# Editing a nanobody against a Bacillaceae DNA helicase

The target was a DNA helicase from Bacillaceae, possibly just one domain of it.

Target sequence: MTNKIPRKTLKRIEEDIENNNLGKARDRLHGLIFTYPNELHLRKKLGDIYYTLQYPEMAGRYWYLEEHKVKL

Starting nanobody, numbered sequentially along the chain: QVQLVESGGGLVQAGGSLRLSCAASGFIDGLDYLGWYRQAPGKEREFVAAISQISGRTYYADSVKGRFTISRDNAKNTVYLQMNSLKPEDTAVYYCAVIRTILTLSPSSVDYWGQGTQVTVSS

Here is the predicted structure of the unmutated complex.
């Protein structure tokens, strides 16, 4: 059985980013990572958002978790 | 590992048209955007166009809006760049790209590059 992230949620994140609502995009990605912890690309997205929000320590944490495939 | 193969480049007169294709193969998990950058001689790579694999939303550099159209084949990991009303300043190597984020359009946001296809527009 294939586990898929809901496309509506992904579209909402994209809309939040496009509208510069990065705090909202961040919060949705945290929820998605809780639900889909093995979807590594979500970690990279969250790191990118933290970097744009000027939180480089948090960005680094999520980029590291993605790069090293840390089991959550 | 992702492989990107561009095709469709060539020599065309100003005012003419070309259609570029990019076939993406390999493991493509979490691939959000496919698109095109270009590099003219002596210049840095610059963004041309992208299409979201999530929503189908398209993005264009101002210099190509209204002249270029990016599209995708829903059944394939293939994107196309229809280039109309070509100008000599469109002359460049065109690179297919897997783009990580639209938060910046800098080349640093690209995860994978193709080998490039030459487009030459003569007057």

All structures and binding outcomes here are computed predictions, with no measurements behind them.

## Asp32Glu

The prediction for Asp32Glu was that binding went down. Asp32, in the binder's CDR1, formed a salt bridge with the target's Lys45. Glutamate kept the charge and added a methylene, yet the variant could not be placed reliably on the target. Reach probably mattered here as well as charge, and the starting design remained the incumbent.

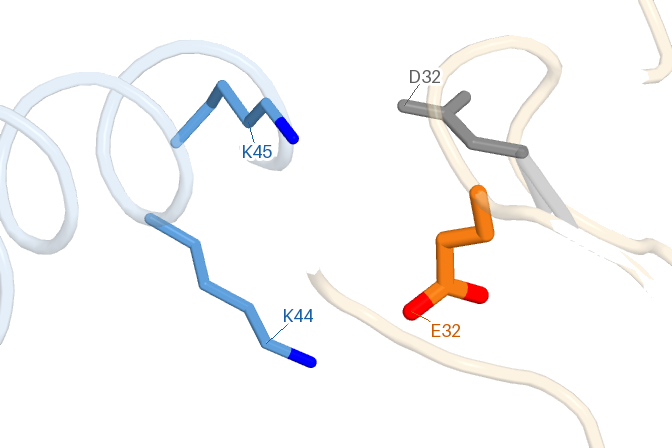
Asp32Glu near the target's Lys44 and Lys45, with the old side chain gray, the new one orange and target residues blue. These views use one predicted model apiece and draw its polar contacts as dashes; the text goes by what most predictions agree on, which may be fewer bonds.

## Ser52Lys

Under Ser52Lys, predicted binding was far worse. Ser52, in CDR2, hydrogen-bonded to the target's Glu14. A lysine facing a glutamate sounds attractive, but no trustworthy complex emerged. I suspect that a long side chain could not use a space suited to a small hydroxyl. Serine stayed.

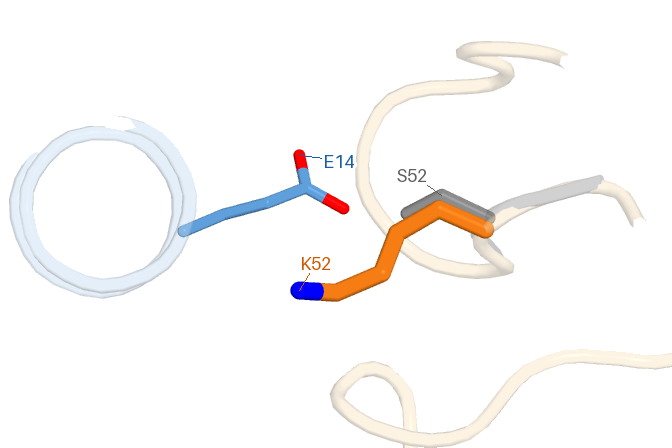
Ser52Lys overlaid on the earlier pose, beside the target's Glu14.

## Ser55Tyr

Ser55Tyr was computed to be unfavorable. This CDR2 serine also hydrogen-bonded to the target's Glu14, and tyrosine carries its hydroxyl much farther out, on a rigid ring. The variant's placement was too uncertain to show what the ring did, though it may have fitted poorly in this version of the interface. The edit was dropped.

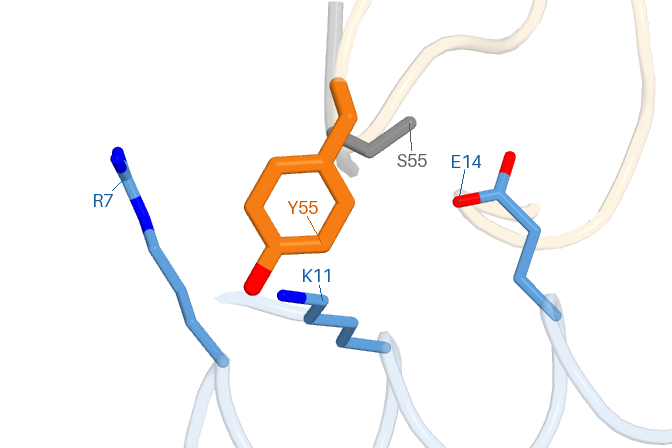
Ser55Tyr with the target's Arg7, Lys11 and Glu14.

## Gly30Pro

The Gly30Pro variant was expected to bind far more tightly than the incumbent. Gly30, in CDR1, only grazed the target's His41, whereas proline packed against both His41 and Leu10. The binder's Phe27 and Asp29 also settled against His41, with Asp29 adding a hydrogen bond. Elsewhere, the binder's Arg57 lost its packing and salt bridge with the target's Glu18, and its Arg100 was no longer close to the like-charged target Lys44.

Proline offers a nonpolar ring and restricts the backbone, so it plausibly both filled a gap and held CDR1 in a useful shape. This variant became the incumbent.

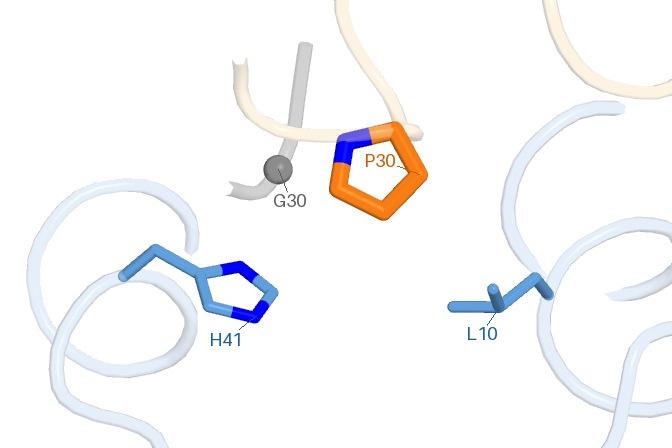
Gly30Pro by the target's Leu10 and His41, with the old binder overlaid on the new pose.

## Pro30Ala

For Pro30Ala, the call was a large drop in predicted binding. Alanine still touched the target's His41 but no longer reached Leu10, and the pose shifted. The binder's Phe27 and Asp29 came away from His41. Its Arg57 recovered the salt bridge to target Glu18, and its Gln53 gained a backbone hydrogen bond to target Arg7, without making up the difference. A methyl group apparently could not replace the ring, so proline was retained.

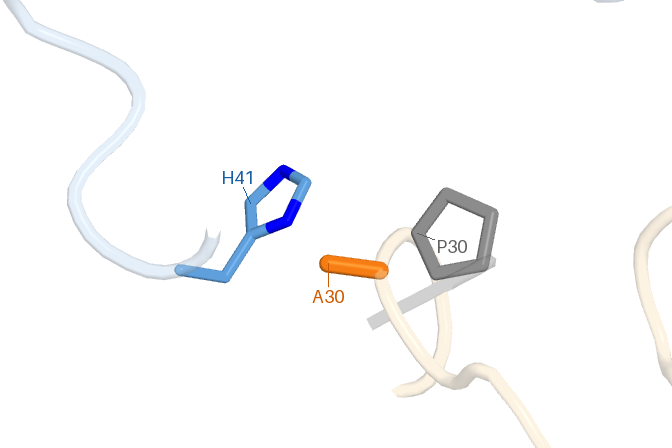
Pro30Ala by the target's His41, with the old binder overlaid on the new pose.

## Asp29Ser

With Asp29Ser, modelled binding was much worse. Asp29, in CDR1, packed against the target's His41 and hydrogen-bonded to it. Serine can also form hydrogen bonds, but it is shorter and uncharged, and this variant had no convincing docked position. The carboxylate's reach or charge probably helped seat the loop, and aspartate stayed.

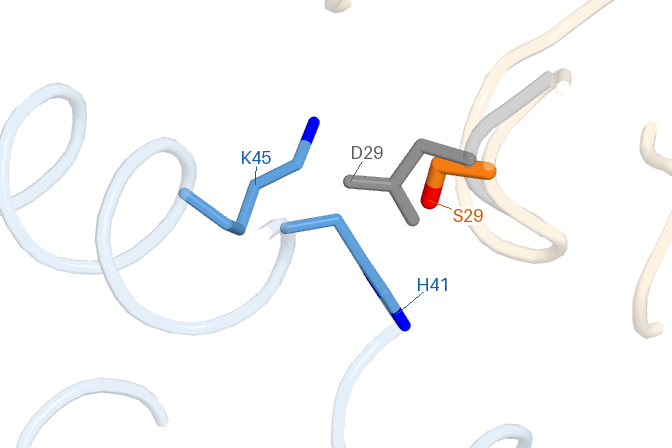
Asp29Ser overlaid on the earlier pose, near the target's His41 and Lys45.

## Ile54Val

Ile54Val had essentially no predicted effect. Ile54, in CDR2, lay against the target's Leu10, Lys11 and Glu14 and made a backbone hydrogen bond to Arg7. Valine, one carbon smaller, gave up only the packing on Glu14, which seems to have contributed little. The incumbent kept isoleucine.

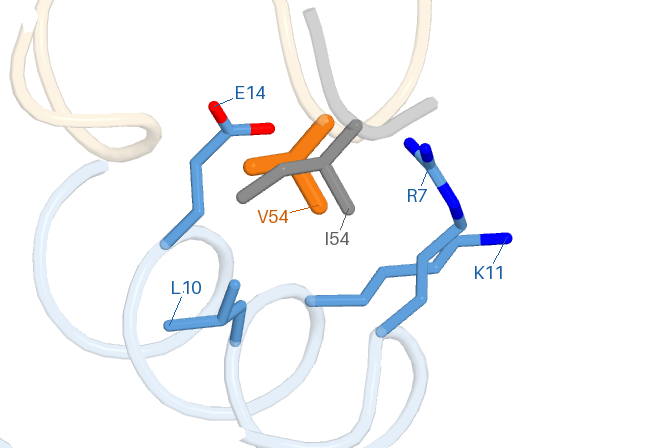
Ile54Val against the target's Arg7, Leu10, Lys11 and Glu14.

## Tyr33Arg

The Tyr33Arg variant was predicted to bind more tightly than the incumbent. Tyr33, in CDR1, had packed on the target's Glu14 and Glu18 and hydrogen-bonded to Glu18. Arginine merely brushed Glu18, so no direct salt bridge explained the gain.

The surroundings changed instead. The binder's Ser52 switched its hydrogen bond from Glu14 to Glu18, while Gln53 and Ile54 of the binder made backbone hydrogen bonds to Glu14. The bonds from binder Ile54 to target Arg7 and from binder Asp29 to target His41 were lost. Removing the ring may have let CDR2 sit better on this acidic helix, perhaps helped by the nearby positive charge. The edit was carried forward alongside Pro30.

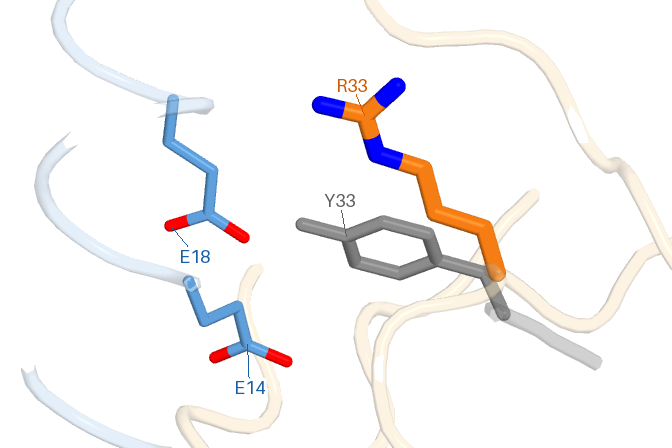
Tyr33Arg near the target's Glu14 and Glu18.

## Ser52Arg

Predicted binding fell with Ser52Arg. Arginine replaced the serine's hydrogen bond to the target's Glu18 with a salt bridge and packed on Glu14. The binder's Tyr59 gained a hydrogen bond to Glu18, and its Asp29 regained one to target His41. However, hydrogen bonds disappeared between binder Gln53 and Glu14, binder Ser55 and Glu18, and binder Arg100 and target Lys45. Taken with the lysine result, this suggested that a long cation here disrupted more than it supplied. Ser52 stayed.

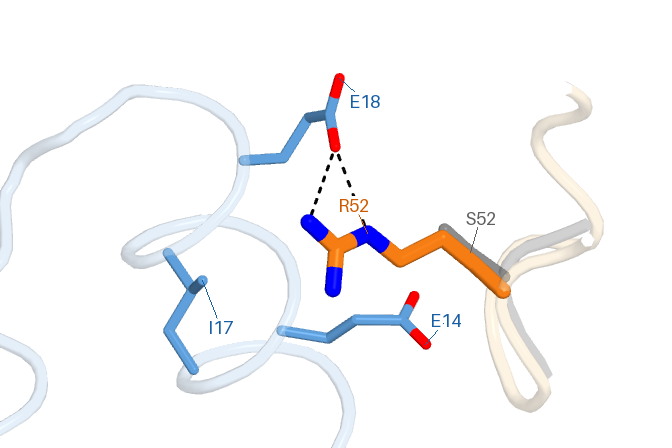
Ser52Arg with the target's Glu14, Ile17 and Glu18.

## Gln53Ser

Under Gln53Ser, binding was computed to be worse. This CDR2 residue made a backbone hydrogen bond to the target's Glu14, and serine preserved it. The contacts therefore did not account for the loss, and glutamine was kept.

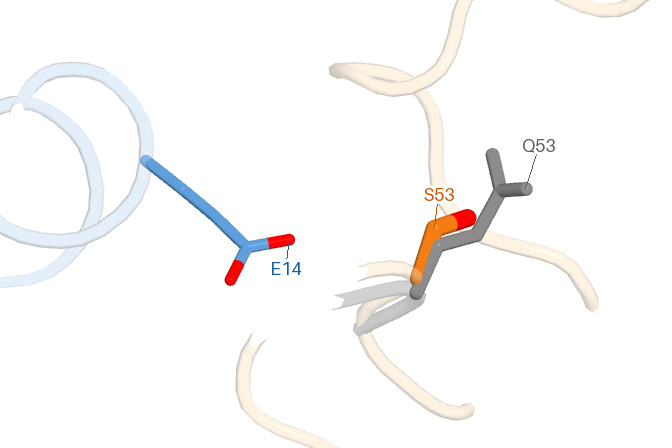
Gln53Ser beside the target's Glu14.

## Ile102Leu

Ile102Leu came out about neutral in the prediction. Ile102, in CDR3, packed on the target's Ile17 and Ile49. Leucine did the same and also touched Lys45. This hydrophobic patch seemed content with either branching pattern, and the incumbent was unchanged.

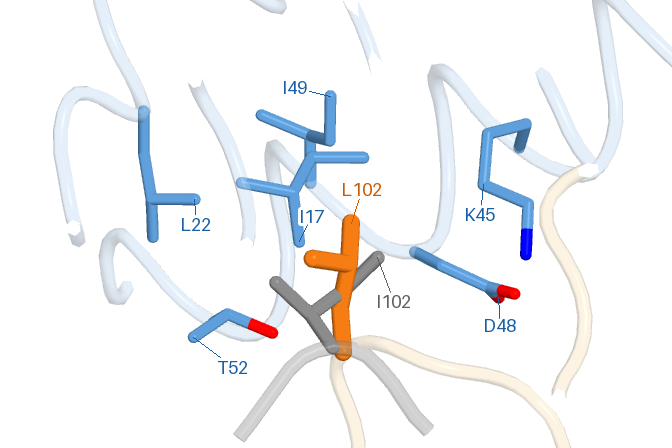
Ile102Leu among the target's Ile17, Leu22, Lys45, Asp48, Ile49 and Thr52.

## Pro30Gly

The Pro30Gly variant was expected to bind far less tightly than the incumbent. Proline had been resting on the target's Leu10, which glycine hardly reached. The damage spread to CDR2, where Ser52 lost its hydrogen bond to target Glu18, and Gln53 and Ile54 lost their backbone bonds to target Glu14. A new bond from the binder's Tyr59 to Glu18 did not compensate. Proline appeared to support the seating of both loops, and it stayed.

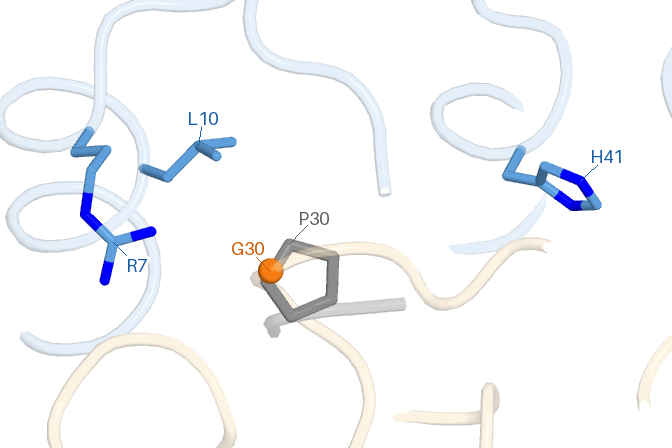
Pro30Gly near the target's Arg7, Leu10 and His41.

## Leu31Lys

The call for Leu31Lys was a steep fall in predicted binding. Leu31, in CDR1, nestled among the target's Leu10, Ile13, Glu14 and Lys45, where hydrophobic residues and the aliphatic stems of charged ones offered a largely nonpolar seat. With lysine, the model found no dependable pose. Burying a positive charge there, close to Lys45, would probably be costly. Leucine was retained.

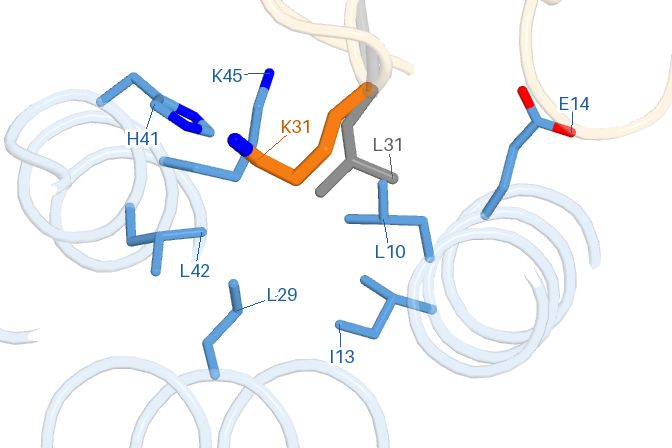
Leu31Lys overlaid on the earlier pose, among target residues including Leu10, Ile13, Glu14 and Lys45.

## Val110Ala

With Val110Ala, modelled binding was worse. Neither residue at this CDR3 position made lasting contact with the target, but other contacts changed. The binder's Arg100 left target Lys44 and swapped its salt bridge from target Asp48 to Glu66, and the binder's Leu103 came off target Leu22. Binder Asp29 gained a hydrogen bond to target His41 and a salt bridge to Lys45. Valine may have braced CDR3 from within, and it was kept.

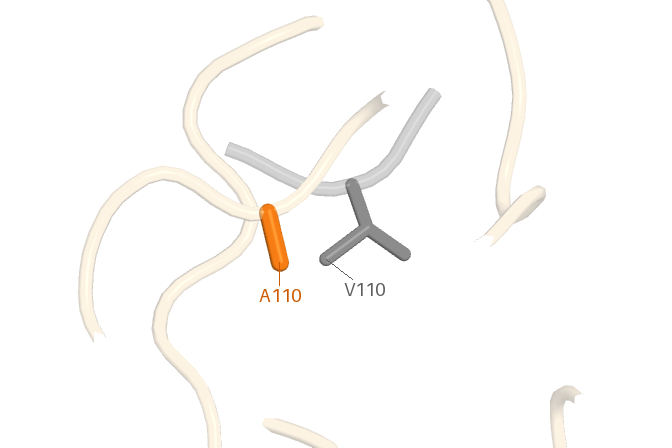
Val110Ala, with no target residue close enough to be drawn.

## Leu31Ile

Leu31Ile was predicted to be unfavorable. Isoleucine maintained the packing on the target's Leu10, Ile13 and Glu14 but lost Lys45. Since the isomers differ in where they branch, this site seemed to select for shape as well as hydrophobicity. The edit was not adopted.

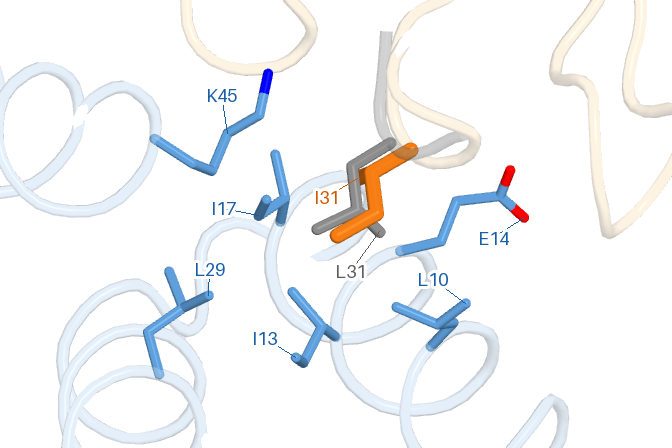
Leu31Ile among target residues including Leu10, Ile13, Glu14 and Lys45.

## Tyr112Asp

The Tyr112Asp variant was expected to bind less tightly than the incumbent. Tyr112, in CDR3, just skimmed the target's Lys44. Aspartate might have paired with that lysine but made no persistent contact. The binder's Arg100 lost its packing on Lys44 and its salt bridge to target Asp48. New hydrogen bonds from binder Asp29 to target His41 and binder Ile102 to Asp48, plus a salt bridge from Asp29 to target Lys45, did not offset this. As with Val110Ala, the loss coincided with a disturbed Arg100, hinting at a structural role for the tyrosine, which stayed.

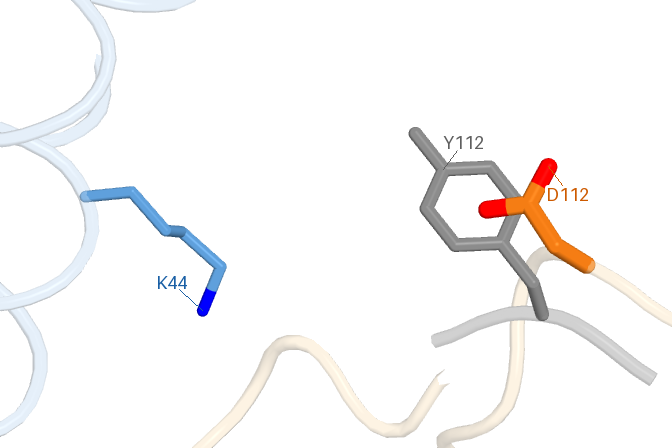
Tyr112Asp near the target's Lys44.

## Thr101Gly

For Thr101Gly, predicted binding went up. Neither threonine nor glycine at this CDR3 position consistently touched the target. Next door, the binder's Ile102 left target Ile17 and picked up Thr52, while its Arg100 gave up a backbone hydrogen bond to target Lys45. Glycine allows backbone angles that threonine disfavors and may have let the loop settle more comfortably, although the contacts alone did not establish that. This variant became the incumbent.

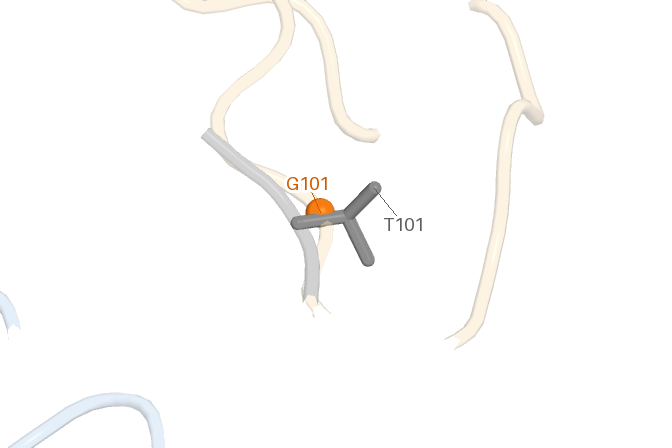
Thr101Gly, with no target residue within drawing distance.

## Ser55Tyr

Under Ser55Tyr, now made on an incumbent carrying Pro30, Arg33 and Gly101, predicted binding was about the same. Serine's side chain had hydrogen-bonded to the target's Glu14 and Glu18. Tyrosine gave up those bonds, kept the backbone bond to Glu14 and packed against target Glu15, apparently an even trade. The same edit had been unfavorable in the starting design, so its cost seemed to depend on the surrounding interface. Serine stayed.

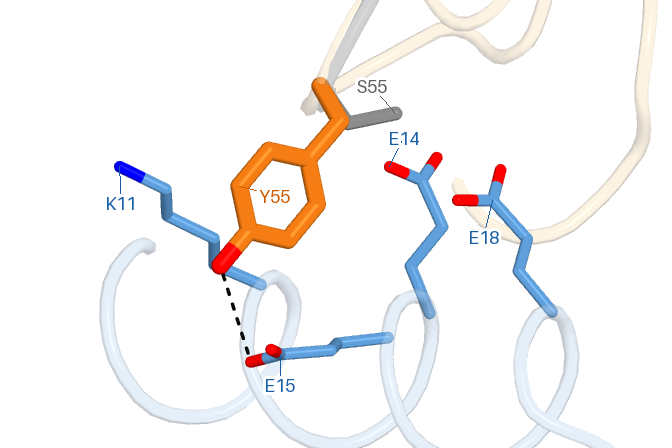
Ser55Tyr with the target's Lys11, Glu14, Glu15 and Glu18.

## Leu31Tyr

Leu31Tyr was computed to be strongly unfavorable. Tyrosine retained leucine's packing partners on the target and added a hydrogen bond to the backbone of Leu10. Around it, though, binder Pro30 moved from Leu10 to target His41, binder Gln53 lost its backbone bond to target Glu14, and binder Ile102 came off target Ile49. The larger ring probably pushed all three loops out of position, so leucine was kept.

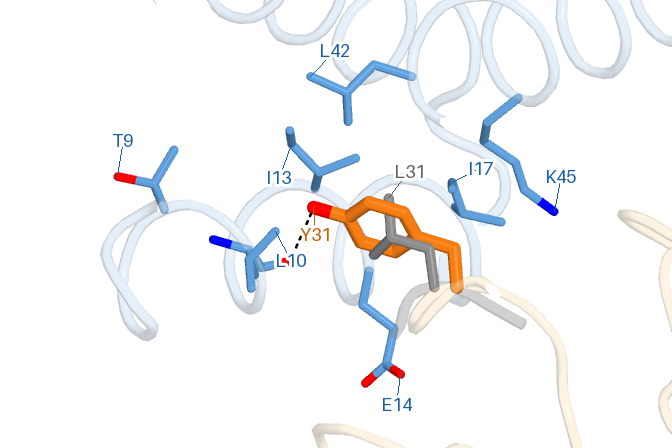
Leu31Tyr among target residues including Leu10, Ile13, Glu14 and Lys45.

## What the predictions favored against this target

The best design was Gly30Pro + Tyr33Arg + Thr101Gly. It was predicted to bind far better than the starting nanobody, with a confidently modelled interface.

Final sequence: QVQLVESGGGLVQAGGSLRLSCAASGFIDPLDRLGWYRQAPGKEREFVAAISQISGRTYYADSVKGRFTISRDNAKNTVYLQMNSLKPEDTAVYYCAVIRGILTLSPSSVDYWGQGTQVTVSS

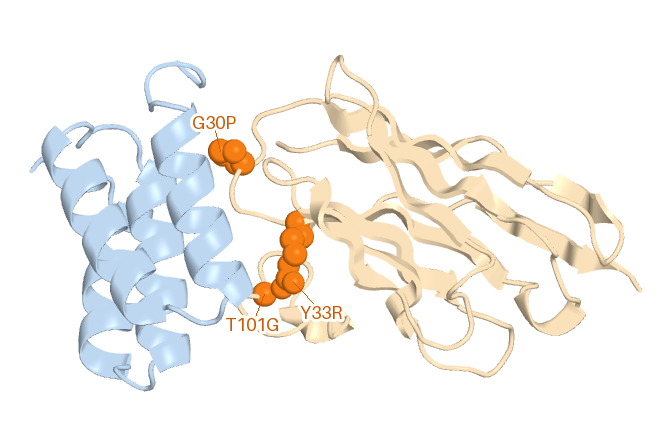
The final complex, with the target pale blue, the binder pale orange and side chains that differ from the start as orange spheres.

In CDR1, the predictions favored proline at position 30, against the target's Leu10, and leucine at 31, in the seat formed by target Leu10, Ile13, Glu14 and Lys45. Aspartates at binder positions 29 and 32 suited target His41 and Lys45, respectively, with binder Phe27 also packing on His41. Arginine was preferred to tyrosine at 33, probably for indirect reasons.

In CDR2, they favored hydrogen bonding to the target's Glu14 and Glu18, through a small serine at 52 and the backbone of 53 to 55. Glutamine outperformed serine at 53, isoleucine or valine served at 54, and serine was the safer choice at 55.

In CDR3, they favored glycine at 101 and a branched hydrophobic residue at 102, which together with Leu103 covered the target surface around Leu22, Ile49 and Thr52. The final model also paired binder Arg100 with target Asp48 and binder Asp111 with target Lys44, although neither binder residue was edited.

The predictions argued against shrinking the binder's Asp29 or Pro30, lengthening Asp32, changing the shape or charge of Leu31, placing long cations at 52, or trimming Val110 or Tyr112. An added salt bridge or hydrogen bond was repeatedly a poor bargain when it unsettled the neighboring contacts.